The site on this target, a DNA-binding transcriptional regulator of the MerR family, poses a problem of mixed chemistry. Tyrosines and leucines offer surfaces to pack against, but they lie among arginines, serines and exposed backbone groups. A binder has to cover the greasy parts without stranding polar groups that would otherwise be bonded to water.

Target sequence: MRIGDLSARTGASTRALRYYEDQGLLTSTRSAGGHRRYTEADVDRVRYLQRLYLAGLSSQTILTLLPWCLSTPTPDNTDAAFARMSEEREKLDAHIAELSRTRDSLDELIAGNRAFRESHAW

Starting design, an 86-residue helical minibinder: SKEAVIEIFEEAADALENMNDDEFLEFMAKFDNPEYFEDFEGSPDGFYLRLFKNHLQIVMNDSSLSDEEVKEKLKDYLKKLIAQLQ

Predicted complex (target, then binder):
């Protein structure tokens, strides 16, 4: 299929598909007319890439996961994927904790404002 | 520091003004690179870089937008983030 067909099938824009190819995450062949061609397996690959990017993963990280998630799994590549995803989860947990502290600080200010308002005759 | 993030965002907004397709691929790869986040890990300022990275992924994948509309939306978002940092 052509890049436009892959875009329609996956919902990914053609610029995103070109980016995936530039990053080595997607590979096309060339037709006799020089046009990019993709297979049915590329539809599943792009949909999975979209999920990984939405999880906040970089192209560099996604490249390390592909042997497990889109190729023949082995004990080695399954364990490597687990370790890498666990590292990314730990980074995400740290960011959530940071954001939670910020929200809690604002909640304290809001509570103080409400207590002040309740204690004053306006 | 927030000054360092503001400089990154100002340079990004300036670069988007006259960016060709190959330069845009390099631009996306830059903000996809985890090394941008290492210098800001654990910093509130690094949060703004993560916001831009996420928005970049959303906007670049929007098939309803032309390439010029994508660049314009990214510039507008960068200006918004700069204003919030100040």
């Amino acid at each position: 299929m052509r890049i436009g067909d892959l875009s329609a099938r996956t919902g990914a824009s053609t610029r995103a598909l070109r980016y995936y190819e530039d990053q080595g995450l997607l590979t096309s062949t060339r037709s006799a007319g020089g046009h990019r061609r993709y297979t049915e397996a590329d539809v599943d690959r792009v949909r999975y890439l979209q999920r990984l990017y939405l999880a906040g993963l970089s192209s560099q990280t996604i490249l390390t996961l592909l042997p497990w998630c889109l190729s023949t799994p082995t004990p080695d590549n399954t364990d490597a994927a687990f370790a890498r995803m666990s590292e990314e989860r730990e980074k995400l947990d740290a960011h959530i904790a940071e954001l939670s502290r910020t929200r809690d600080s604002l909640d304290e200010l809001i509570a103080g404002n409400r207590a002040f308002r309740e204690s004053h005759a306006w | 520091s927030k000054e360092a993030v503001i400089e990154i965002f100002e340079e990004a907004a300036d670069a988007l003004e006259n960016m060709n397709d190959d330069e845009f691929l390099e631009f996306m790869a830059k903000f996809d690179n985890p090394e941008y986040f290492e210098d800001f890990e654990g910093s509130p300022d690094g949060f703004y870089l993560r916001l831009f990275k996420n928005h970049l992924q959303i906007v670049m994948n929007d098939s309803s937008l032309s390439d010029e509309e994508v660049k314009e939306k990214l510039k507008d978002y960068l200006k918004k983030l700069i204003a919030q940092l100040q």

Every structure and binding outcome here comes from computation rather than experiment. Each step makes two edits to the best design so far, called the reference, so an outcome belongs to the pair.

## Step 1: positions 32 and 47

The edits are aspartate 32 to isoleucine and phenylalanine 47 to methionine. Asp32 hydrogen-bonds to the target's Tyr19 and Ser59, while Phe47 rests against its Leu99. Predicted binding after these edits: reduced, tentatively, since the variant cannot be placed reliably on the target. Isoleucine's side chain cannot form hydrogen bonds, which may be the cause. The starting design remains the reference.

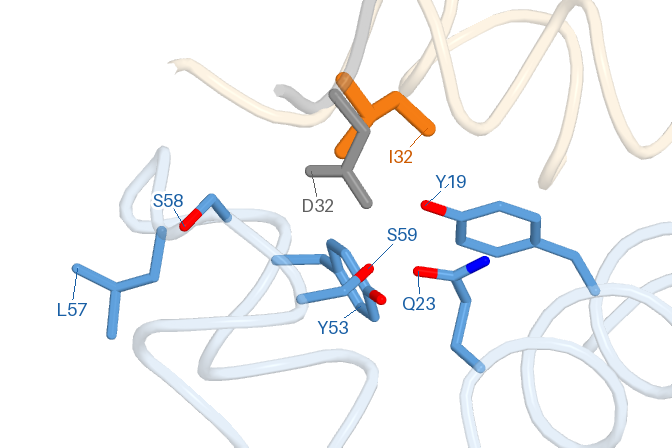
Aspartate 32 to isoleucine, with the old side chain gray, the new one orange, and target residues including Tyr19 and Ser59 blue. Throughout, dashed lines are the polar contacts of just the one model drawn; the text counts only contacts that most of the models share.

## Step 2: positions 57 and 61

Helix 4 takes glutamine 57 to methionine and asparagine 61 to alanine. Gln57 lies against the target's Tyr53, and Asn61 hydrogen-bonds to its Tyr20. These edits yield a far tighter predicted binder, which becomes the reference.

Met57 touches both Tyr19 and Tyr53, and Ala61 forms a backbone-to-backbone hydrogen bond with the target's Ser13. The binder's Phe47, Ile58 and Ser63 gain contacts with His95, Leu54 and Gly11, respectively. Flexible, nonpolar methionine probably suits the aromatic rings, while small alanine may let the helix settle closer.

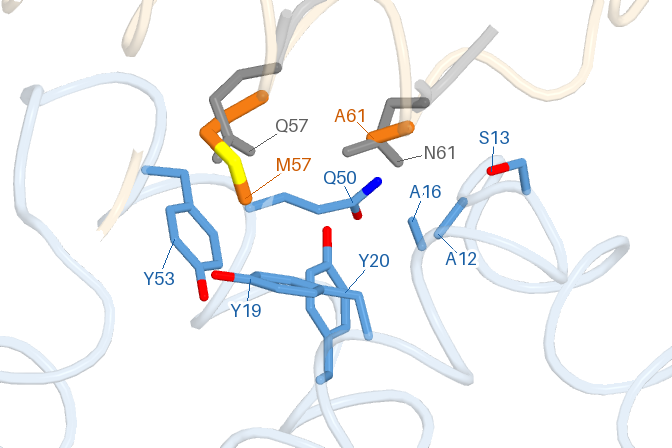
Asparagine 61 to alanine and glutamine 57 to methionine, with the target's Ser13, Tyr19, Tyr20 and Tyr53.

## Step 3: positions 32 and 61

Aspartate 32 to asparagine accompanies alanine 61 to glutamine. Asp32 bonds to the target's Tyr19 and Ser59, and Ala61 to its Ser13 backbone. If these edits are introduced, binding is expected to weaken sharply, so neither is kept.

Asn32 retains only the Tyr19 bond. Gln61 keeps the backbone bond and adds contacts with the target's Ala16 and Tyr20. Losing Ser59 may outweigh those additions, or glutamine may be too bulky.

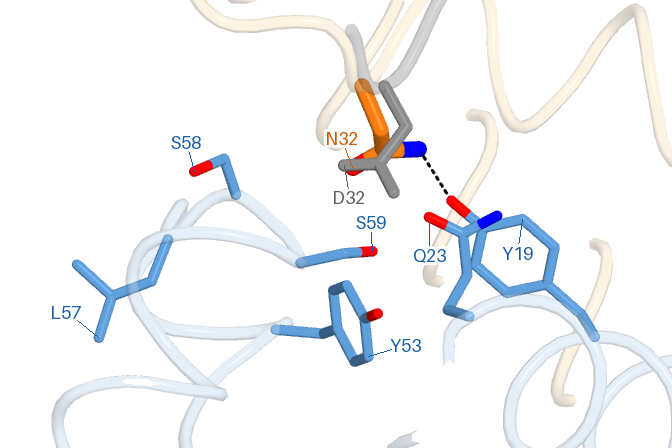
Aspartate 32 to asparagine, near the target's Tyr19 and Ser59.

## Step 4: positions 25 and 67

The edits are leucine 25 to alanine and aspartate 67 to glutamate. Leu25 leans on the target's Arg18 and Tyr19, and Asp67 forms a salt bridge with its Arg15. Predicted binding after the pair: much reduced, with no dependable model of the complex. Alanine may be too short to cover Tyr19, or the longer acid may fit Arg15 poorly. The reference stands.

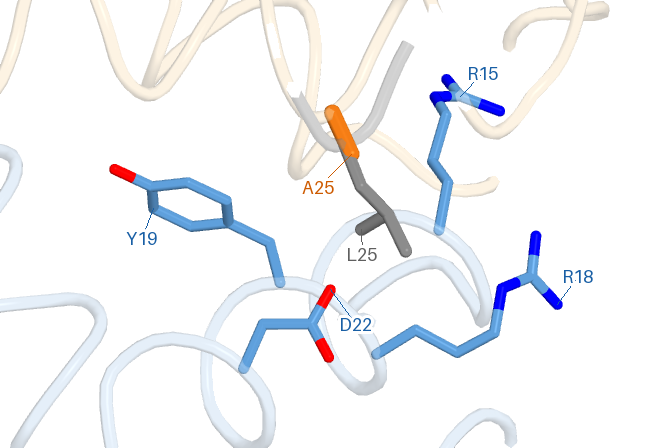
Leucine 25 to alanine, facing the target's Arg18 and Tyr19.

## Step 5: positions 28 and 36

Methionine 28 to isoleucine comes with tyrosine 36 to asparagine. Met28 touches the target's Tyr19, while Tyr36 has no lasting target contact. The pair yields a tighter predicted binder, and both edits enter the reference.

Ile28 still touches Tyr19, Asn36 makes no steady contact, and the binder's Asp32 stops packing against the target's Ser58. These contacts do not explain the gain.

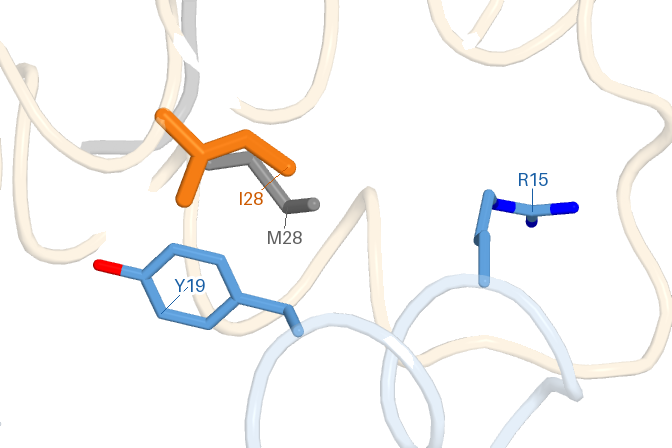
Methionine 28 to isoleucine, with the target's Arg15 and Tyr19.

## Step 6: positions 25 and 44

The edits are leucine 25 to glutamine and proline 44 to threonine. Leu25 sits against the target's Tyr19, and Pro44 against its Glu98. With both introduced, binding is expected to stay about the same, and the reference stays.

Gln25 keeps Tyr19 and bonds to the target's Arg15 backbone, while Thr44 bonds to Glu98. New hydrogen bonds may merely replace those made with water.

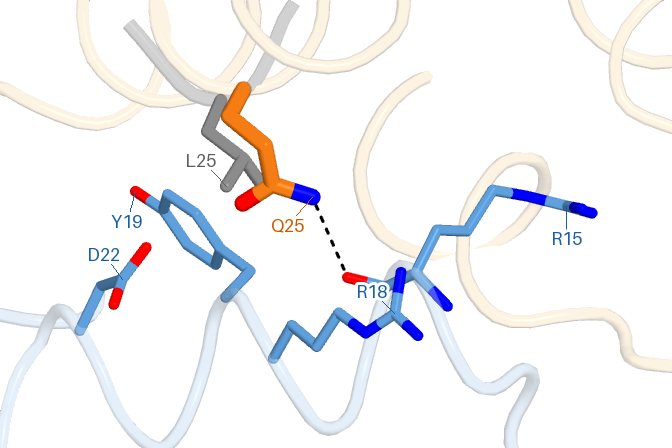
Leucine 25 to glutamine, near the target's Arg15 and Tyr19.

## Step 7: positions 25 and 43

Leucine 25 to glutamine now joins serine 43 to threonine. Leu25 contacts the target's Tyr19, and Ser43 grazes its His95. Predicted binding after these edits: essentially unchanged, so neither is adopted.

Gln25 bonds to the target's Arg15 backbone and lies against Arg18 and Tyr19. Thr43 has no steady contact, suggesting that the serine's contributes little.

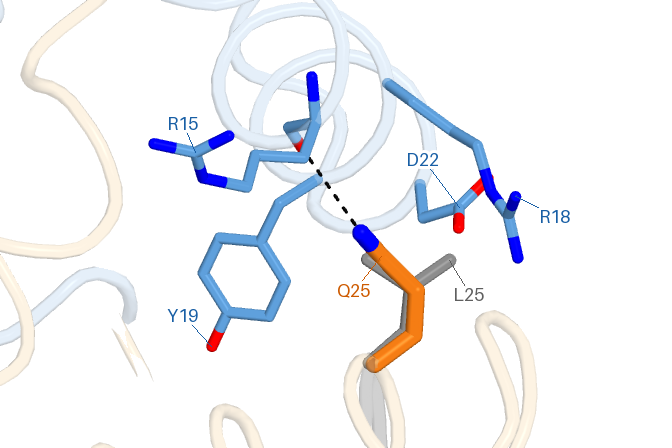
Leucine 25 to glutamine, with the target's Arg15, Arg18 and Tyr19.

## Step 8: positions 25 and 45

Leucine 25 to glutamine is paired with aspartate 45 to alanine. Leu25 rests on the target's Tyr19, while Asp45 has no consistent partner on the target. The pair yields a binder modelled as equivalent to the reference, which is retained.

Gln25 again reaches the Arg15 backbone and Tyr19, and Ala45 remains unengaged. Similar outcomes with different accompanying edits suggest that glutamine can stand in for leucine.

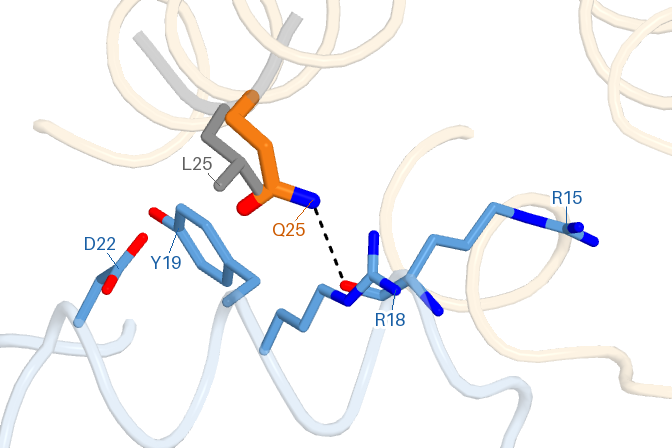
Leucine 25 to glutamine, beside the target's Arg15 and Tyr19.

## Step 9: positions 34 and 62

The edits are proline 34 to histidine and aspartate 62 to arginine. Pro34 brushes the target's Ser58 and Gln60, and the Asp62 backbone bonds to its Arg15. If both are made, predicted binding holds about level, leaving the reference in place.

His34 skims Gln60, and Arg62 preserves the Arg15 bond. The charge reversal is probably tolerated because that bond uses the binder's backbone.

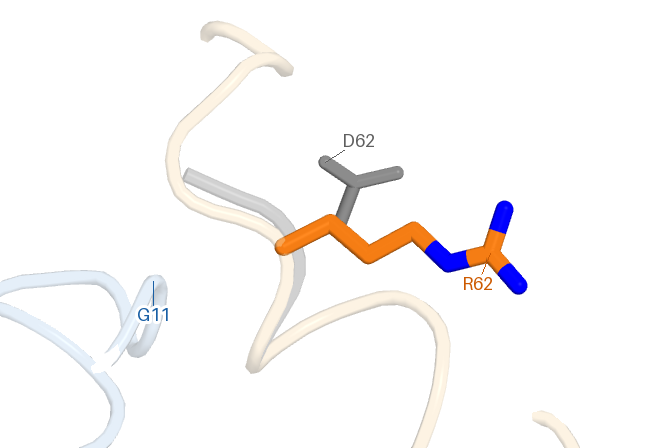
Aspartate 62 to arginine, near the target's Gly11.

## Step 10: positions 44 and 60

Proline 44 to threonine accompanies methionine 60 to valine. Pro44 touches the target's Glu98. Met60 lies against its Ala16 and Tyr19 and bonds through the backbone to Ser13 and Arg15. Predicted binding after the pair: greatly reduced, and both edits are dropped.

Thr44 has no steady contact, Val60 only grazes Ser13 and Arg15, and the binder's Ile58 leaves the target's Leu54. Since Thr44 is tolerated in step 6, valine is the likelier cause, being short and branched close to the backbone.

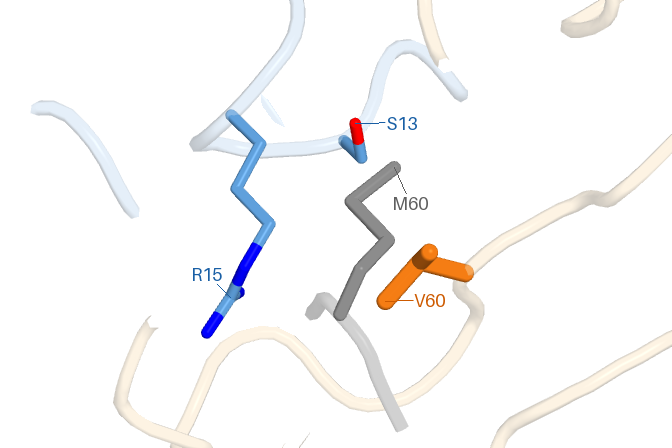
Methionine 60 to valine, with the old binder overlaid on the new pose near the target's Ser13 and Arg15.

## Step 11: positions 25 and 32

The edits are leucine 25 to asparagine and aspartate 32 to threonine. Both old residues touch the target's Tyr19, and Asp32 also bonds to its Ser59. The pair yields a far looser predicted binder and is set aside.

Asn25 loses steady contact, and Thr32 keeps Tyr19 but not Ser59. The binder's Pro34 gains the target's Gln60, while its Met60 leaves Ala16. Asparagine probably lacks the reach of leucine or glutamine, and threonine the aspartate's ability to bridge both partners.

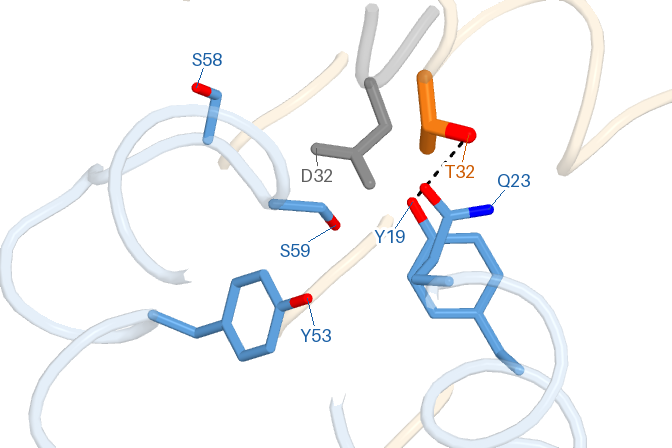
Aspartate 32 to threonine, with the target's Tyr19 and Ser59.

## Step 12: positions 47 and 65

Phenylalanine 47 to leucine comes with leucine 65 to glutamine. Phe47 rests on the target's His95, and the Leu65 backbone bonds to its Arg15. With these edits, binding is expected to stay much the same, as does the reference.

Leu47 meets the target's Leu99 instead, plausibly an even trade. Gln65 keeps the backbone bond, which appears not to need leucine.

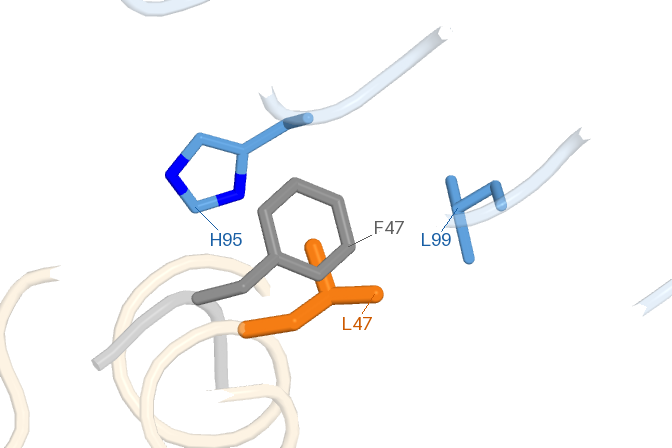
Phenylalanine 47 to leucine, with the target's His95 and Leu99.

## Step 13: positions 25 and 54

The edits are leucine 25 to phenylalanine and asparagine 54 to phenylalanine. Leu25 contacts the target's Tyr19, and Asn54 brushes its Gly56. Predicted binding after both: sharply reduced, so the reference stands.

Phe25 touches the target's Arg18 instead of Tyr19, and Phe54 meets its Leu54. The binder's Glu41 and Arg50 pick up Lys91 and His95. The bulky rings may shift the fit, and the added contacts do not appear to compensate.

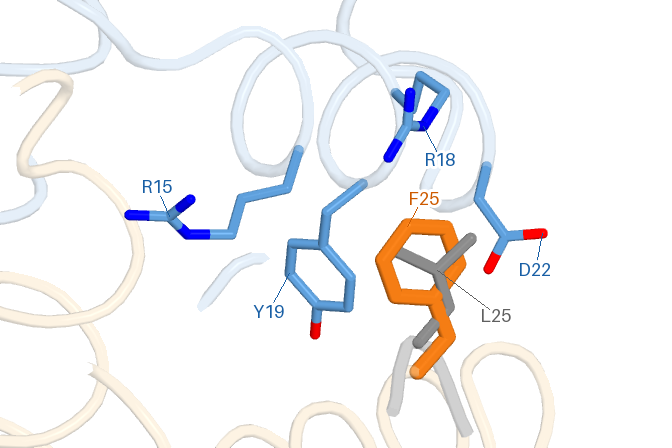
Leucine 25 to phenylalanine, near the target's Arg18 and Tyr19.

## Step 14: positions 28 and 70

Isoleucine 28 to valine joins valine 70 to threonine. Ile28 touches the target's Tyr19, and Val70 skims its Arg15. The pair yields a binder predicted to match the reference without replacing it.

Val28 still reaches Tyr19, and Thr70 hydrogen-bonds to Arg15. That arginine already has several partners, so another may add little.

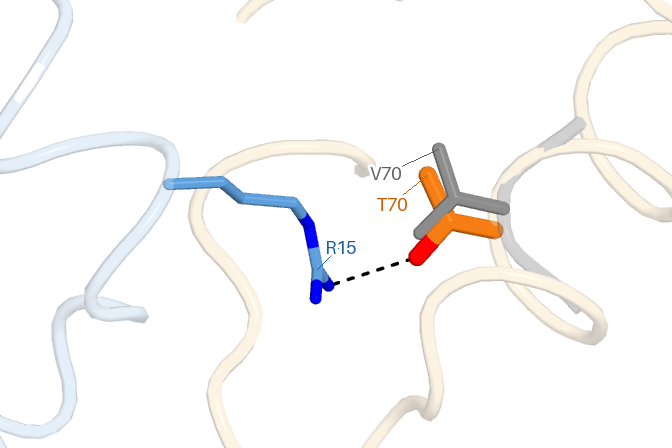
Valine 70 to threonine, beside the target's Arg15.

## Step 15: positions 61 and 70

The edits are alanine 61 to leucine and valine 70 to isoleucine. Ala61 bonds to the target's Ser13 backbone, and Val70 lightly touches its Arg15. If both are introduced, predicted binding weakens greatly, and neither is kept.

Leu61 gives up Ser13 for the target's Gln50 and Leu54, and Ile70 has no steady contact. Arg15 loses its backbone bonds from the binder's Met60 and Asp62, while gaining contacts with Asp21, Phe24 and Asp67. The rearrangement suggests that leucine crowds a spot suited to alanine.

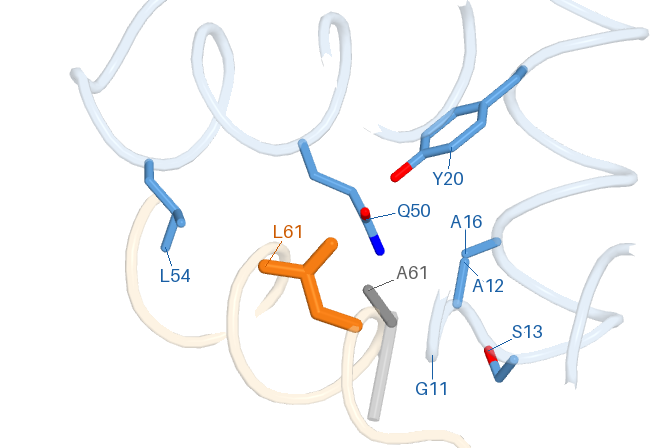
Alanine 61 to leucine, with the target's Ser13, Gln50 and Leu54.

## Step 16: positions 53 and 57

Lysine 53 to phenylalanine accompanies methionine 57 to glutamate. Lys53 bonds to the target's Gly56 backbone, and Met57 lies against its Tyr19 and Tyr53. Predicted binding after these edits: much reduced, with the variant's placement uncertain. Phenylalanine cannot supply the lysine's bond, and burying a charge against the tyrosines is probably costly. Both edits are discarded.

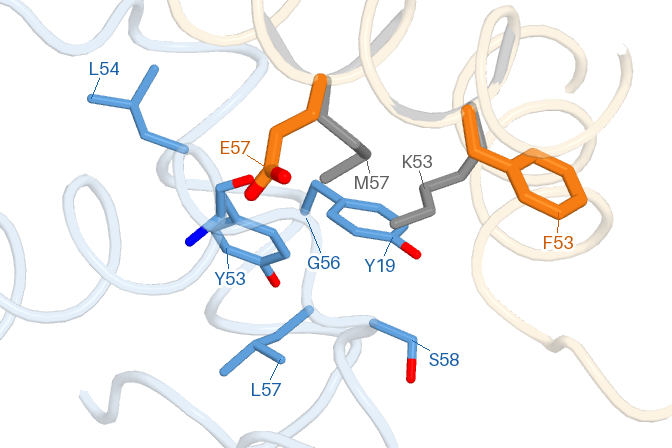
Methionine 57 to glutamate and lysine 53 to phenylalanine, overlaid on the earlier pose with the target's Tyr19, Tyr53 and Gly56.

## Step 17: positions 22 and 63

The edits are aspartate 22 to glutamate and serine 63 to aspartate. The binder's Asp22 forms a salt bridge with the target's Arg18, and Ser63 bonds to the Gly11 backbone and touches Ser13. The pair yields a comparable predicted binder, so the reference stays.

Glu22 loses the bridge, while Asp63 keeps Ser13 and bonds to the target's Ser7 instead. These polar contacts seem dispensable or exchangeable.

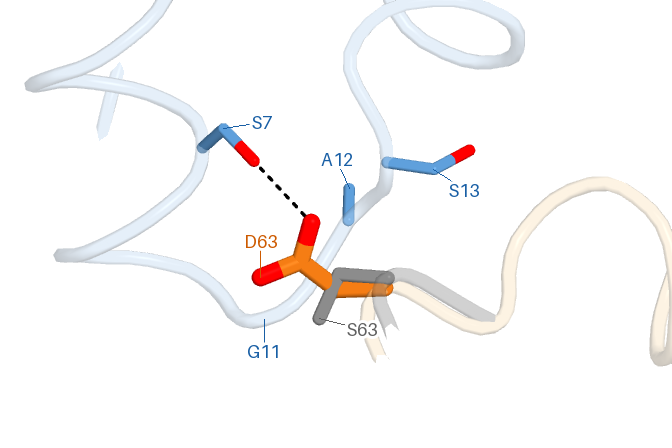
Serine 63 to aspartate, with the target's Ser7, Gly11 and Ser13.

## Step 18: positions 22 and 50

Aspartate 22 to glutamate is paired with arginine 50 to tyrosine. The binder's Asp22 bridges to the target's Arg18, and Arg50 grazes Lys91 and His95. If both are made, binding is expected to stay about level, and neither is adopted.

Glu22 again has no steady contact, and Tyr50 rests on the target's Leu92. Losing the bridge with different accompanying edits suggests that it contributes little.

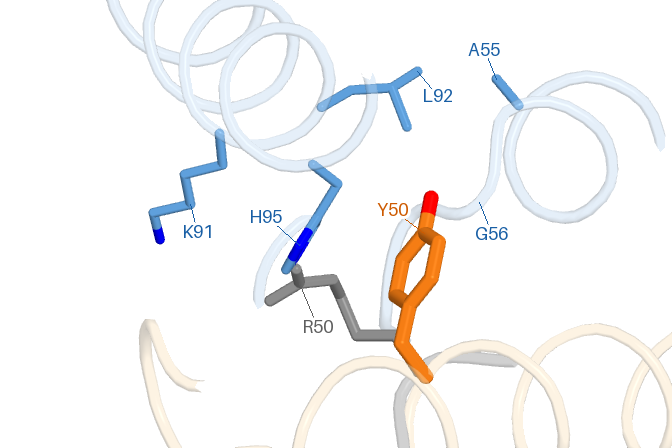
Arginine 50 to tyrosine, with the target's Lys91, Leu92 and His95.

## What the target wants

The best design is the reference from step 5, carrying Ile28, Asn36, Met57 and Ala61. Its modelled interface is confident, and its predicted binding is far better than the starting design's.

Final design: SKEAVIEIFEEAADALENMNDDEFLEFIAKFDNPENFEDFEGSPDGFYLRLFKNHLMIVMADSSLSDEEVKEKLKDYLKKLIAQLQ

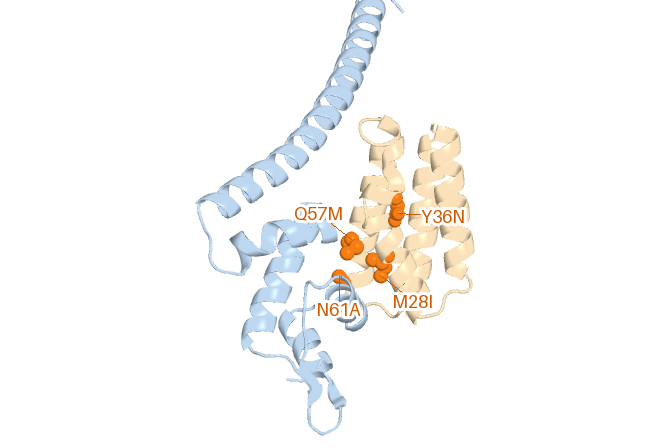
The final complex, with the target pale blue, the binder pale orange, and side chains that differ from the start as orange spheres.

Although the paired edits leave individual effects uncertain, the predictions favor surrounding the target's Tyr19 with mostly nonpolar side chains: leucine or glutamine at binder position 25, isoleucine or valine at 28, and methionine at 57 and 60. They favor Asp32 bridging Tyr19 and Ser59, and a small residue at 61, where the binder's backbone approaches Ser13. Backbone bonds to Arg15 from positions 60, 62 and 65 are worth preserving, although the side chains at 62 and 65 can vary. Lys53 and Asp67 are safest retained, while positions 22, 34, 43, 45, 47, 50 and 63 appear more forgiving.

The predictions disfavor replacing Asp32, placing a short or aromatic residue at 25, burying a charge at 57, shortening 60 and enlarging 61. Extra hydrogen bonds around the edges bring no predicted gain, so a close fit around Tyr19, Ser13 and Arg15 comes first.